# Side-chain substitutions in a minibinder against a Lutibacter DUF4377 protein

The target was a DUF4377 domain-containing protein from Lutibacter.

Target sequence: MKALLTFFTIISLAFGKNDQEVFTMKAIFDGFEDDTYFFTDSEDETYYIQEVTAEVTKTYDLKDIKYNGKTFNVTYETQKRIDENNEPYEVFVITKLTLVE

Starting minibinder sequence: MEEFLKEVRKYFDYEIEEGEDYLWARAYRKGSEEEDGLVLNVYIEYVATEDGFKLKHMVKVPNQKLLSKEQKRVLREFYLFLVRKMKRIAEEAQ

Co-folded model of the target and the binder:
């Protein structure tokens, strides 16, 4: 079990020179389904995002279907975390969304 | 269910490892065992809470540029199938 989490962490360390980077992209919001936010960029690459900040949620309730198909400027980052067994893991977190009208 | 997995196997080779409280799945482009063949690596674990459970996801979707639009759609649906499967496991454990 925990070796699998270590495996993910080791892969991330292989690219570790930029381990706390913030990224911005323009992407279409494809919806929230089964605890995952889906964003697709202009190159048709889809990002499976597990988490948004509370600040983003206060501004946009992404569970509302009216946002499906809308274009956003998306700011996201990789956050490193420790689970209840002191095992490291990382998540992609959206920290800012701006609707493109 | 069986028809959906048939569609998944049309494009991907996959492995699913199930434990008591976790699910780890990997998907590869059909016929590839190389590094650039991996297109999904997902680990999902449930953690019991006062109100039920939470899912902890670790997801990588490498090499998407190697996939057609239809393959990307099927891969997303496979990911969602895995999440739903883990939710059912977690619900039954409660």
């Amino acid at each position: 079990m925990k070796a699998l989490l270590t495996f993910f962490t080791i892969i991330s360390l292989a690219f570790g020179k930029n381990d706390q980077e913030v990224f911005t992209m323009k992407a279409i919001f494809d919806g929230f389904e089964d605890d995952t936010y889906f964003f697709t960029d202009s190159e048709d690459e889809t990002y499976y995002i597990q988490e948004v900040t509370a600040e983003v949620t206060k501004t946009y309730d992404l569970k509302d279907i009216k946002y499906n198909g809308k274009t956003f400027n998306v700011t996201y980052e990789t956050q490193k975390r420790i689970d209840e067994n002191n095992e490291p893991y990382e998540v992609f977190v959206i920290t800012k969304l701006t609707l493109v009208e | 269910m069986e028809e959906f997995l048939k569609e998944v196997r049309k494009y991907f080779d996959y492995e699913i490892e199930e434990g008591e409280d976790y699910l780890w799945a990997r998907a590869y482009r059909k016929g590839s065992e190389e590094e650039d063949g991996l297109v999904l690596n997902v680990y999902i674990e449930y953690v019991a809470t006062e109100d039920g459970f939470k899912l902890k996801h670790m997801v990588k979707v490498p090499n998407q540029k190697l996939l057609s639009k239809e393959q990307k759609r099927v891969l997303r649906e496979f990911y969602l199938f895995l999440v739903r499967k883990m939710k059912r496991i977690a619900e039954e454990a409660q």

All structures and binding outcomes described here were computed, not measured.

## 1. Helix 2 and strand 4

The first variant combined binder substitutions L55I, K72M, Y79F and L80F. On strand 4, L55 grazed target D35. On helix 2, K72 formed a salt bridge with target D44, Y79 hydrogen-bonded to target T36, and both Y79 and L80 lay against target F38.

The combination was predicted to be a major setback. No reliable binding pose emerged, leaving the individual effects unresolved, and the starting design remained the parent sequence.

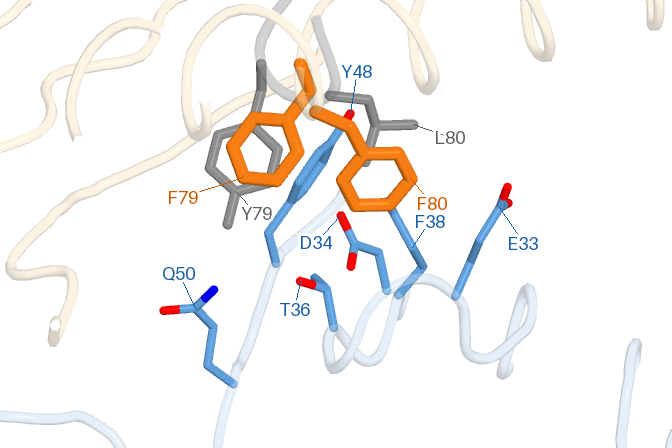
Y79F and L80F, with old side chains in gray, new ones in orange, and target E33, D34, T36, F38, Y48 and Q50 in blue. In every panel, a dashed line is a polar contact in that particular model; the text follows the consensus of the predictions, so the two can differ.

## 2. Positions 47 and 57

V47E, on strand 3, replaced a valine that brushed target E84, and H57K, on strand 4, a histidine resting on target Q50.

The variant's predicted affinity came out ahead of the parent's, and both substitutions were kept. K57 added a hydrogen bond to target Q50, while E47 settled against target E84 despite their like charges. Lysine's flexible donor group may have helped, but neither substitution was tested alone.

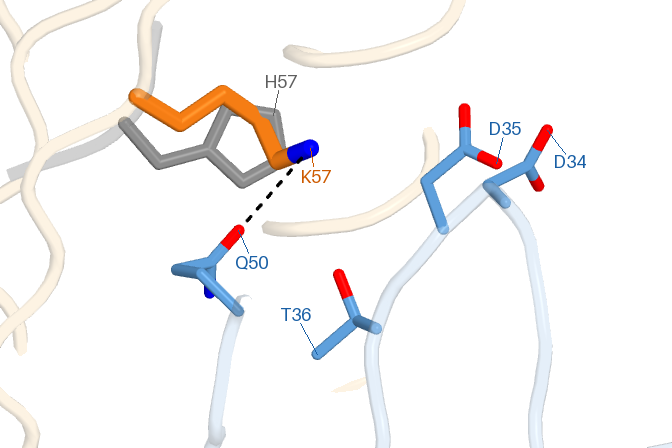
H57K beside target D34, D35, T36 and Q50.

## 3. Positions 72 and 79

K72S shortened the lysine paired with target D44. Y79L removed the ring that lay against target T36, F38 and Y48.

The modelled association was far weaker than in the parent sequence, which was retained. No dependable pose was found. The first variant had altered the same two positions, suggesting that at least one anchored the helix.

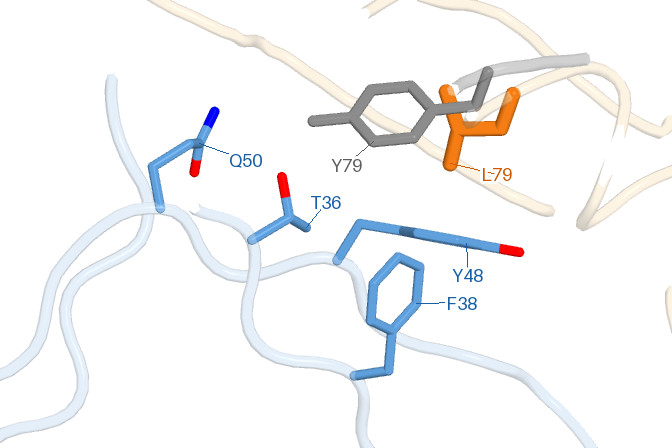
Y79L beside target T36, F38, Y48 and Q50.

## 4. Positions 58 and 60

M58F and K60E altered strand 4, where M58 touched target F7, F8 and Y89, and K60 touched target F15 and F92.

Predicted affinity stayed near the parent's baseline, and the pair was not adopted. F58 still met target F7 and Y89, whereas E60 found no lasting partner. New hydrogen bonds from binder K57 and Q64 may have offset the losses.

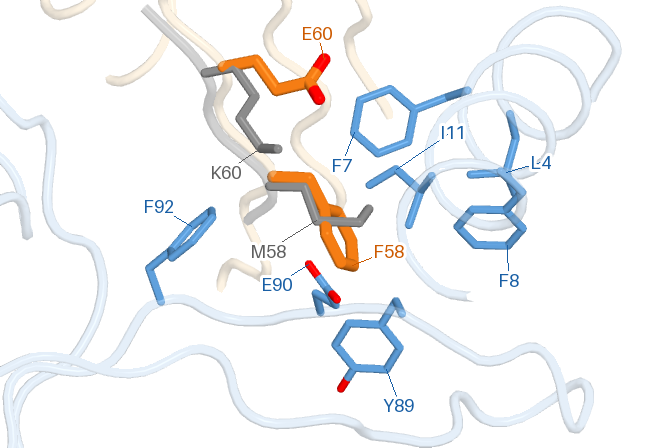
M58F and K60E near target F7, F8, Y89, E90 and F92.

## 5. Positions 45 and 56

E45R reversed a strand 3 charge close to the acidic target residue D83. K56L replaced a strand 4 lysine that paired with that aspartate and touched target Y89.

The predictions made this a likely improvement, and it became the parent sequence. R45 took over the salt bridge to target D83, while L56 stayed against target Y89. Together they plausibly removed a repulsion without sacrificing an ion pair.

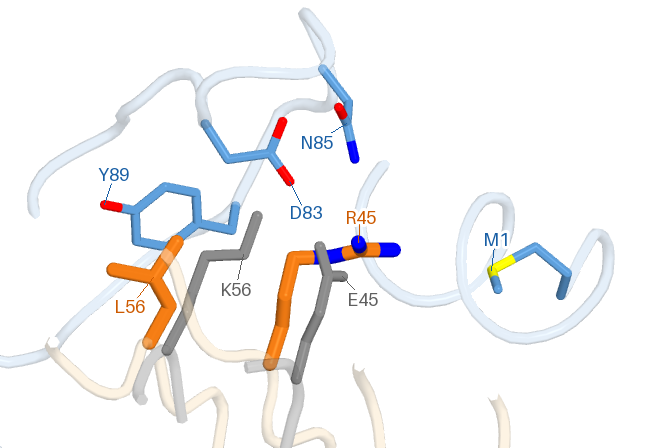
K56L and E45R near target D83, N85 and Y89.

## 6. The sheet and position 87

This variant carried E17I, Y43L, E47F and K87E. E17, on strand 1, had no regular partner. On strand 3, Y43 touched target L4 and F8, and E47 hydrogen-bonded to the backbone of target E84. K87, on helix 2, bridged target D34 and D35.

Computed affinity came out about even, and the parent stood. In a shifted pose, F47 lay along target D83, E84 and N85, and E87 faced the like charge of target D34. Repulsion relieved at one site may have balanced repulsion introduced at the other.

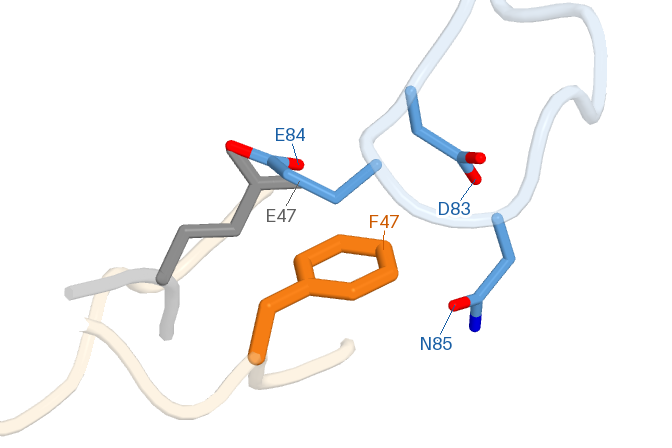
E47F beside target D83, E84 and N85.

## 7. Positions 47, 59, 79 and 87

E47K, V59L, Y79F and K87R came together. E47 adjoined target D83 and E84, strand 4's V59 touched target Y48, Y79 hydrogen-bonded to target T36, and K87 paired with target D34 and D35.

Binding was predicted to be much weaker than in the parent, and the variant was dropped. The pose moved: K47 scarcely reached the target and L59 disengaged, although R87 kept both salt bridges. F79 preserved the packing but lacked the hydrogen-bonding hydroxyl, one of several possible causes.

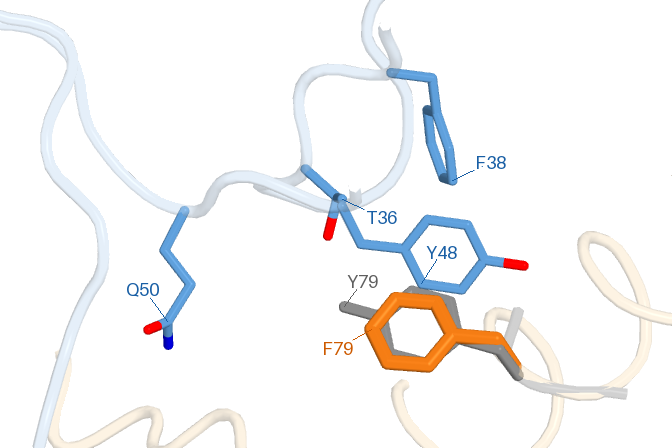
Y79F beside target T36, F38, Y48 and Q50.

## 8. A loop and positions 43 and 76

Y43R and R76E accompanied the loop substitutions V61I and Q64A. Y43 touched target L4 and F8, V61 target Y48, Q64 target E45 and T46, and helix 2's R76 target F38.

Relative to the parent, the set sharply lowered predicted affinity and was discarded. The binder could not be placed with confidence. A glutamate near target D30 and E33 may have been repelled, though the other substitutions could also have contributed.

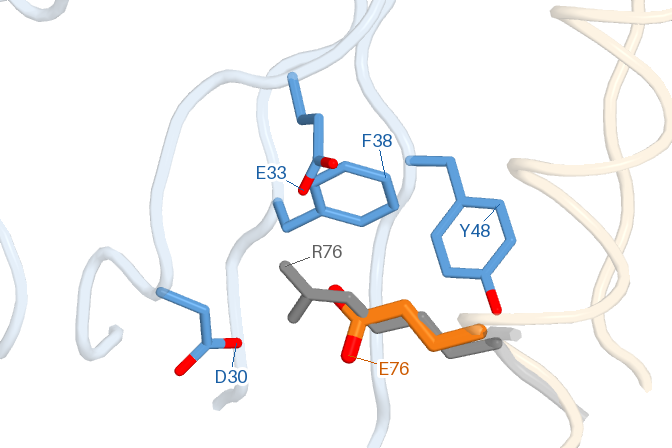
R76E near target D30, E33, F38 and Y48.

## 9. Positions 47 and 55

E47D and L55V each shortened a side chain. E47 lay against target D83 and E84, bonding to the latter's backbone, while L55 skimmed target D35.

The pair was a predicted setback and was not kept. D47 lost the packing and hydrogen bond but remained near target E84, and V55 made no persistent contact. Aspartate seemingly retained an electrostatic cost without glutamate's compensating reach.

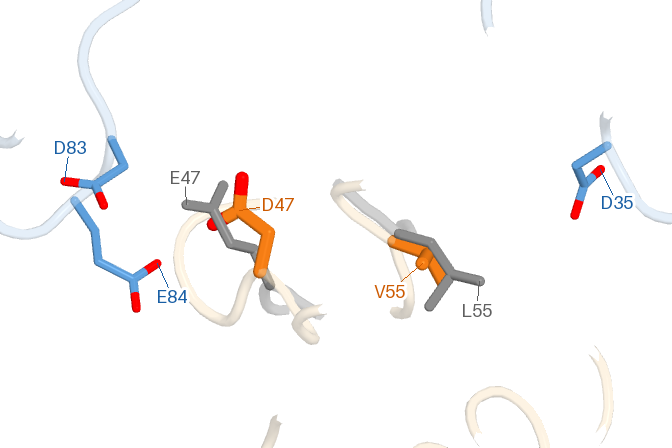
E47D and L55V near target D35, D83 and E84.

## 10. Positions 56 and 58

L56K restored lysine where leucine touched target Y89, and M58Y replaced the methionine against target F8 and E90.

Modelled affinity came out roughly level with that of the parent, which was retained. K56 only grazed target E84, Y58 met target F7 and Y89, and binder R45 lost its salt bridge. New contacts from binder V59 and Y79 to target Q50 perhaps compensated.

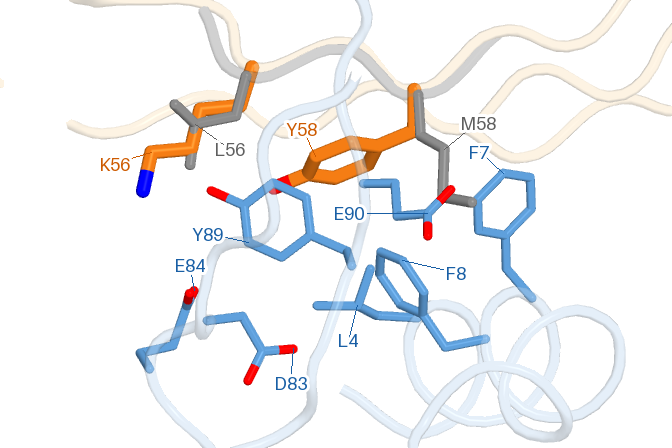
M58Y and L56K near target F7, F8, D83, E84, Y89 and E90.

## 11. Strand 4 and two outlying positions

M58S and K60R came with D36E, in a loop, and Q71S, on helix 2. M58 touched target F8 and E90, and K60 target I11 and F92; the other two had no consistent partners.

This variant was predicted to bind more strongly than the parent, and all four substitutions were carried forward. S58 hydrogen-bonded to the backbone of target E90, and R60 paired with its carboxylate while still touching target F92. Since E36 and S71 remained unengaged, this double recognition of one glutamate was the likeliest explanation, though it was not isolated.

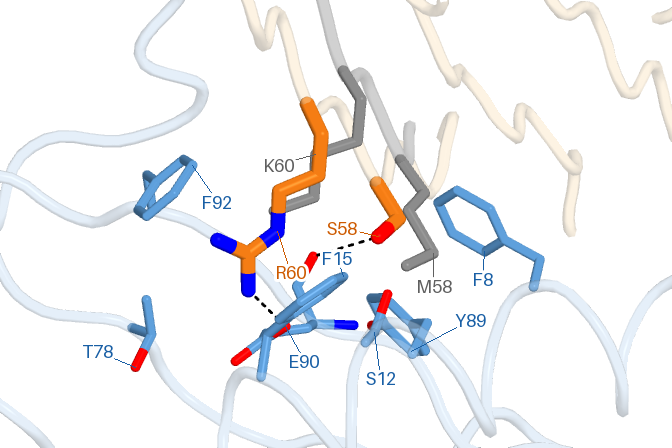
M58S and K60R near target F8, Y89, E90 and F92.

## 12. Positions 57 and 58

K57N and S58L replaced two hydrogen-bonding residues: K57 engaged target Q50 and the backbone of target D35, and S58 the backbone of target E90.

Expected affinity held near baseline, leaving the parent unchanged. Those bonds disappeared, but N57 still touched target Q50 and L58 nestled against target F8 and Y89. Nonpolar packing apparently could stand in for polar contacts here.

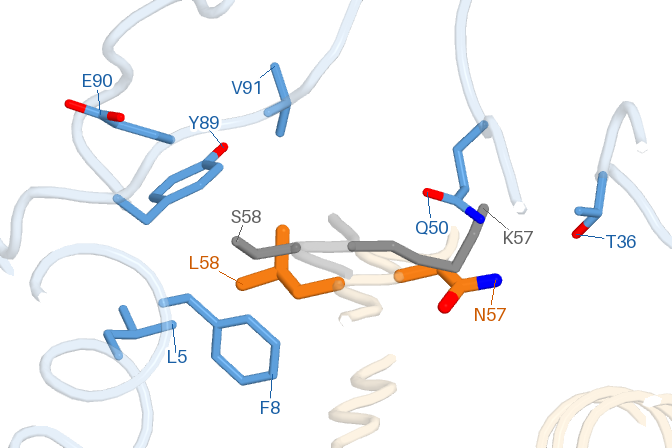
K57N and S58L near target F8, Q50, Y89 and E90.

## 13. Positions 45, 59, 76 and 79

R45L was combined with V59Y, R76W and Y79W. R45 paired with target D83 and R76 with target E33, while V59, R76 and Y79 all contacted target Y48.

The computed outcome was a severe setback, and the variant was set aside. It gave no trustworthy pose. Three bulky rings may have crowded target Y48, compounding the removal of two positive charges.

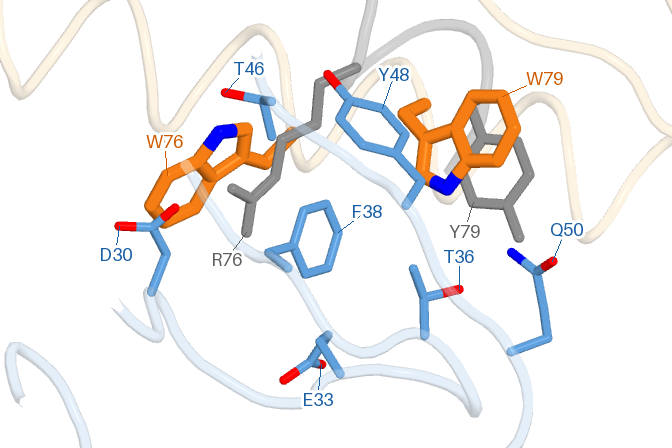
Y79W and R76W near target E33, T36, F38 and Y48.

## 14. Positions 72 and 80

K72F replaced the lysine that held both the side chain and backbone of target D44. L80R replaced a leucine against target E33, D34 and F38.

Predicted affinity fell far behind the parent's, and neither was adopted. F72 hardly reached target D44. R80 left target F38 and bridged target E33 and D34, but binder R84 and K87 each lost a bridge to those acids. The arginine seemed to compete with its neighbors, offering little to offset the lost anchor.

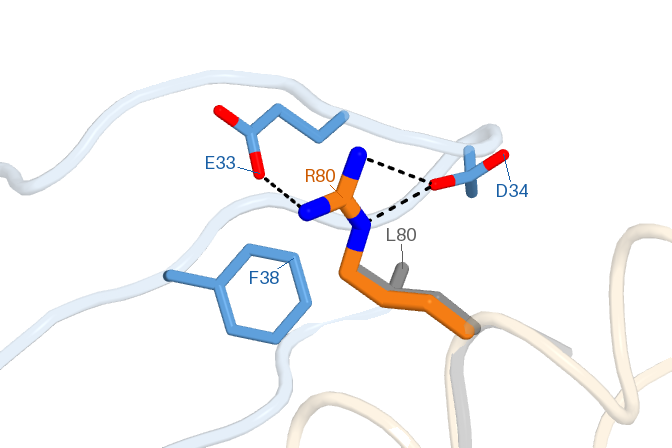
L80R beside target E33, D34 and F38.

## 15. Positions 45 and 76

R45L and R76N removed the arginines paired with target D83 and E33, respectively. R76 also lay on target F38 and bonded through its backbone to target Y48.

The modelled interaction was much weaker than in the parent, which stayed in place. L45 still touched target D83, but N76 only brushed the two aromatic residues. Losing both salt bridges along with that packing probably accounted for the decline.

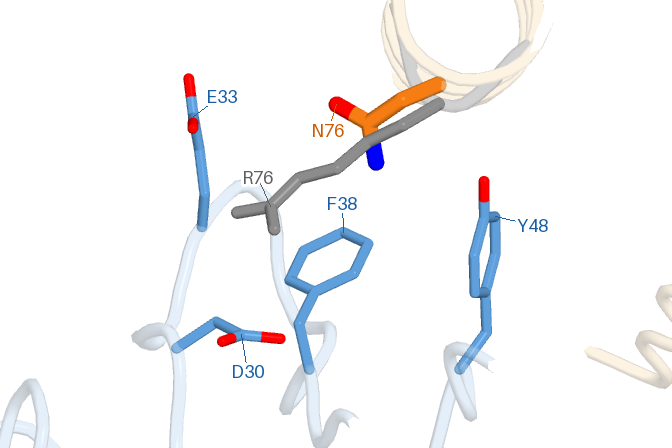
R76N near target D30, E33, F38 and Y48.

## 16. Positions 76 and 83

R76M exchanged the arginine paired with target E33 for a long, neutral side chain. V83L enlarged a helix 2 residue touching target D34.

The pair lowered predicted affinity relative to the parent and was not retained. M76 preserved the contacts with target F38 and Y48 but not the salt bridge, and L83 stayed against target D34. This suggested that charge mattered at position 76 as well as length.

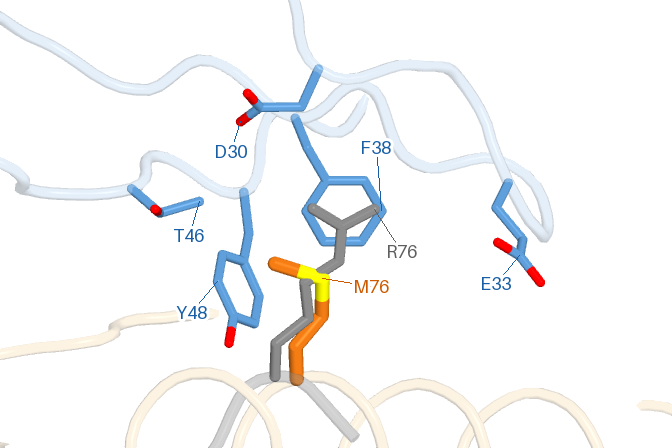
R76M near target D30, E33, F38, T46 and Y48.

## 17. Positions 58 and 87

S58Y replaced the serine bonded to the backbone of target E90, and K87N the lysine bridging target D34 and D35.

The predictions indicated a setback, so the parent was kept. Y58 traded the hydrogen bond for packing against target F7, F8, I11 and E90, while N87 lost contact. The missing polar interactions may have mattered jointly, although variants 6 and 12 had each tolerated a loss at one of these positions.

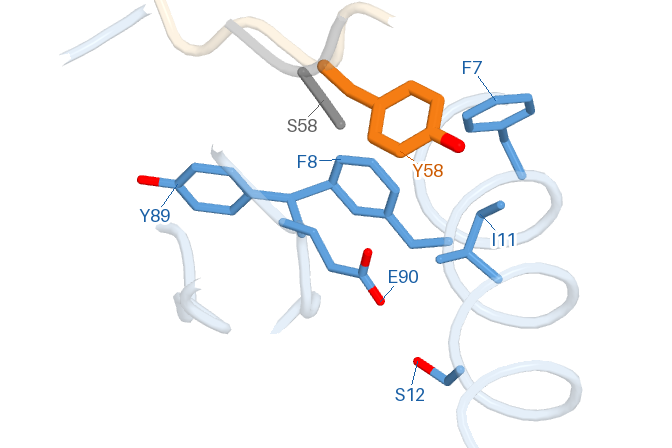
S58Y near target F7, F8, I11, Y89 and E90.

## What the predictions favored

Variant 11 was the best design overall, with a confidently modelled interface and predicted binding far better than at the start. It carried D36E, E45R, V47E, K56L, H57K, M58S, K60R and Q71S.

Final sequence: MEEFLKEVRKYFDYEIEEGEDYLWARAYRKGSEEEEGLVLNVYIRYEATEDGFKLLKSVRVPNQKLLSKESKRVLREFYLFLVRKMKRIAEEAQ

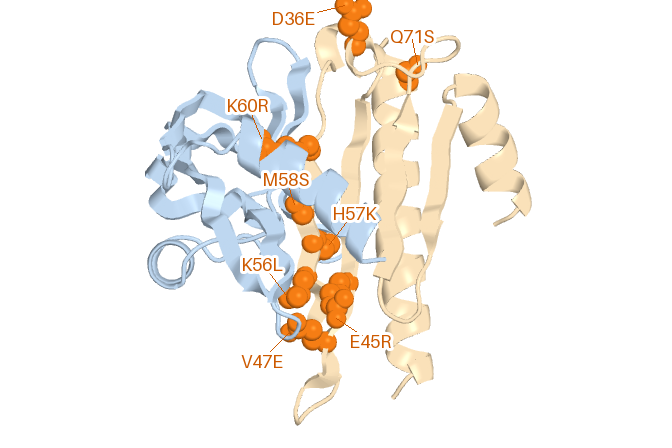
The final complex, with the target in pale blue, the binder in pale orange, and side chains that differ from the start as orange spheres.

The predictions favored long, positive side chains facing the target's acids, arranged around packing on target F38 and Y48. On binder helix 2, that meant K72 for target D44, R76 for target E33 and F38, and R84 and K87 for the target's E33–D35 stretch. Binder Y79 supplied both a ring and a hydroxyl for target T36, supported by the aliphatic V59, V61 and L80.

On the binder's sheet, the preferred combination set R45 against target D83, E47 within reach of target E84's backbone, L56 against target Y89, K57 against target Q50, and S58 and R60 against target E90. Positions 56 to 58 were comparatively tolerant.

Because substitutions always came in groups, the cautions remained inferences. The predictions disfavored removing the positive charge at binder position 72 or 76, replacing Y79, or enlarging V59, and an extra cation beside already paired acids did not make up for a lost salt bridge elsewhere.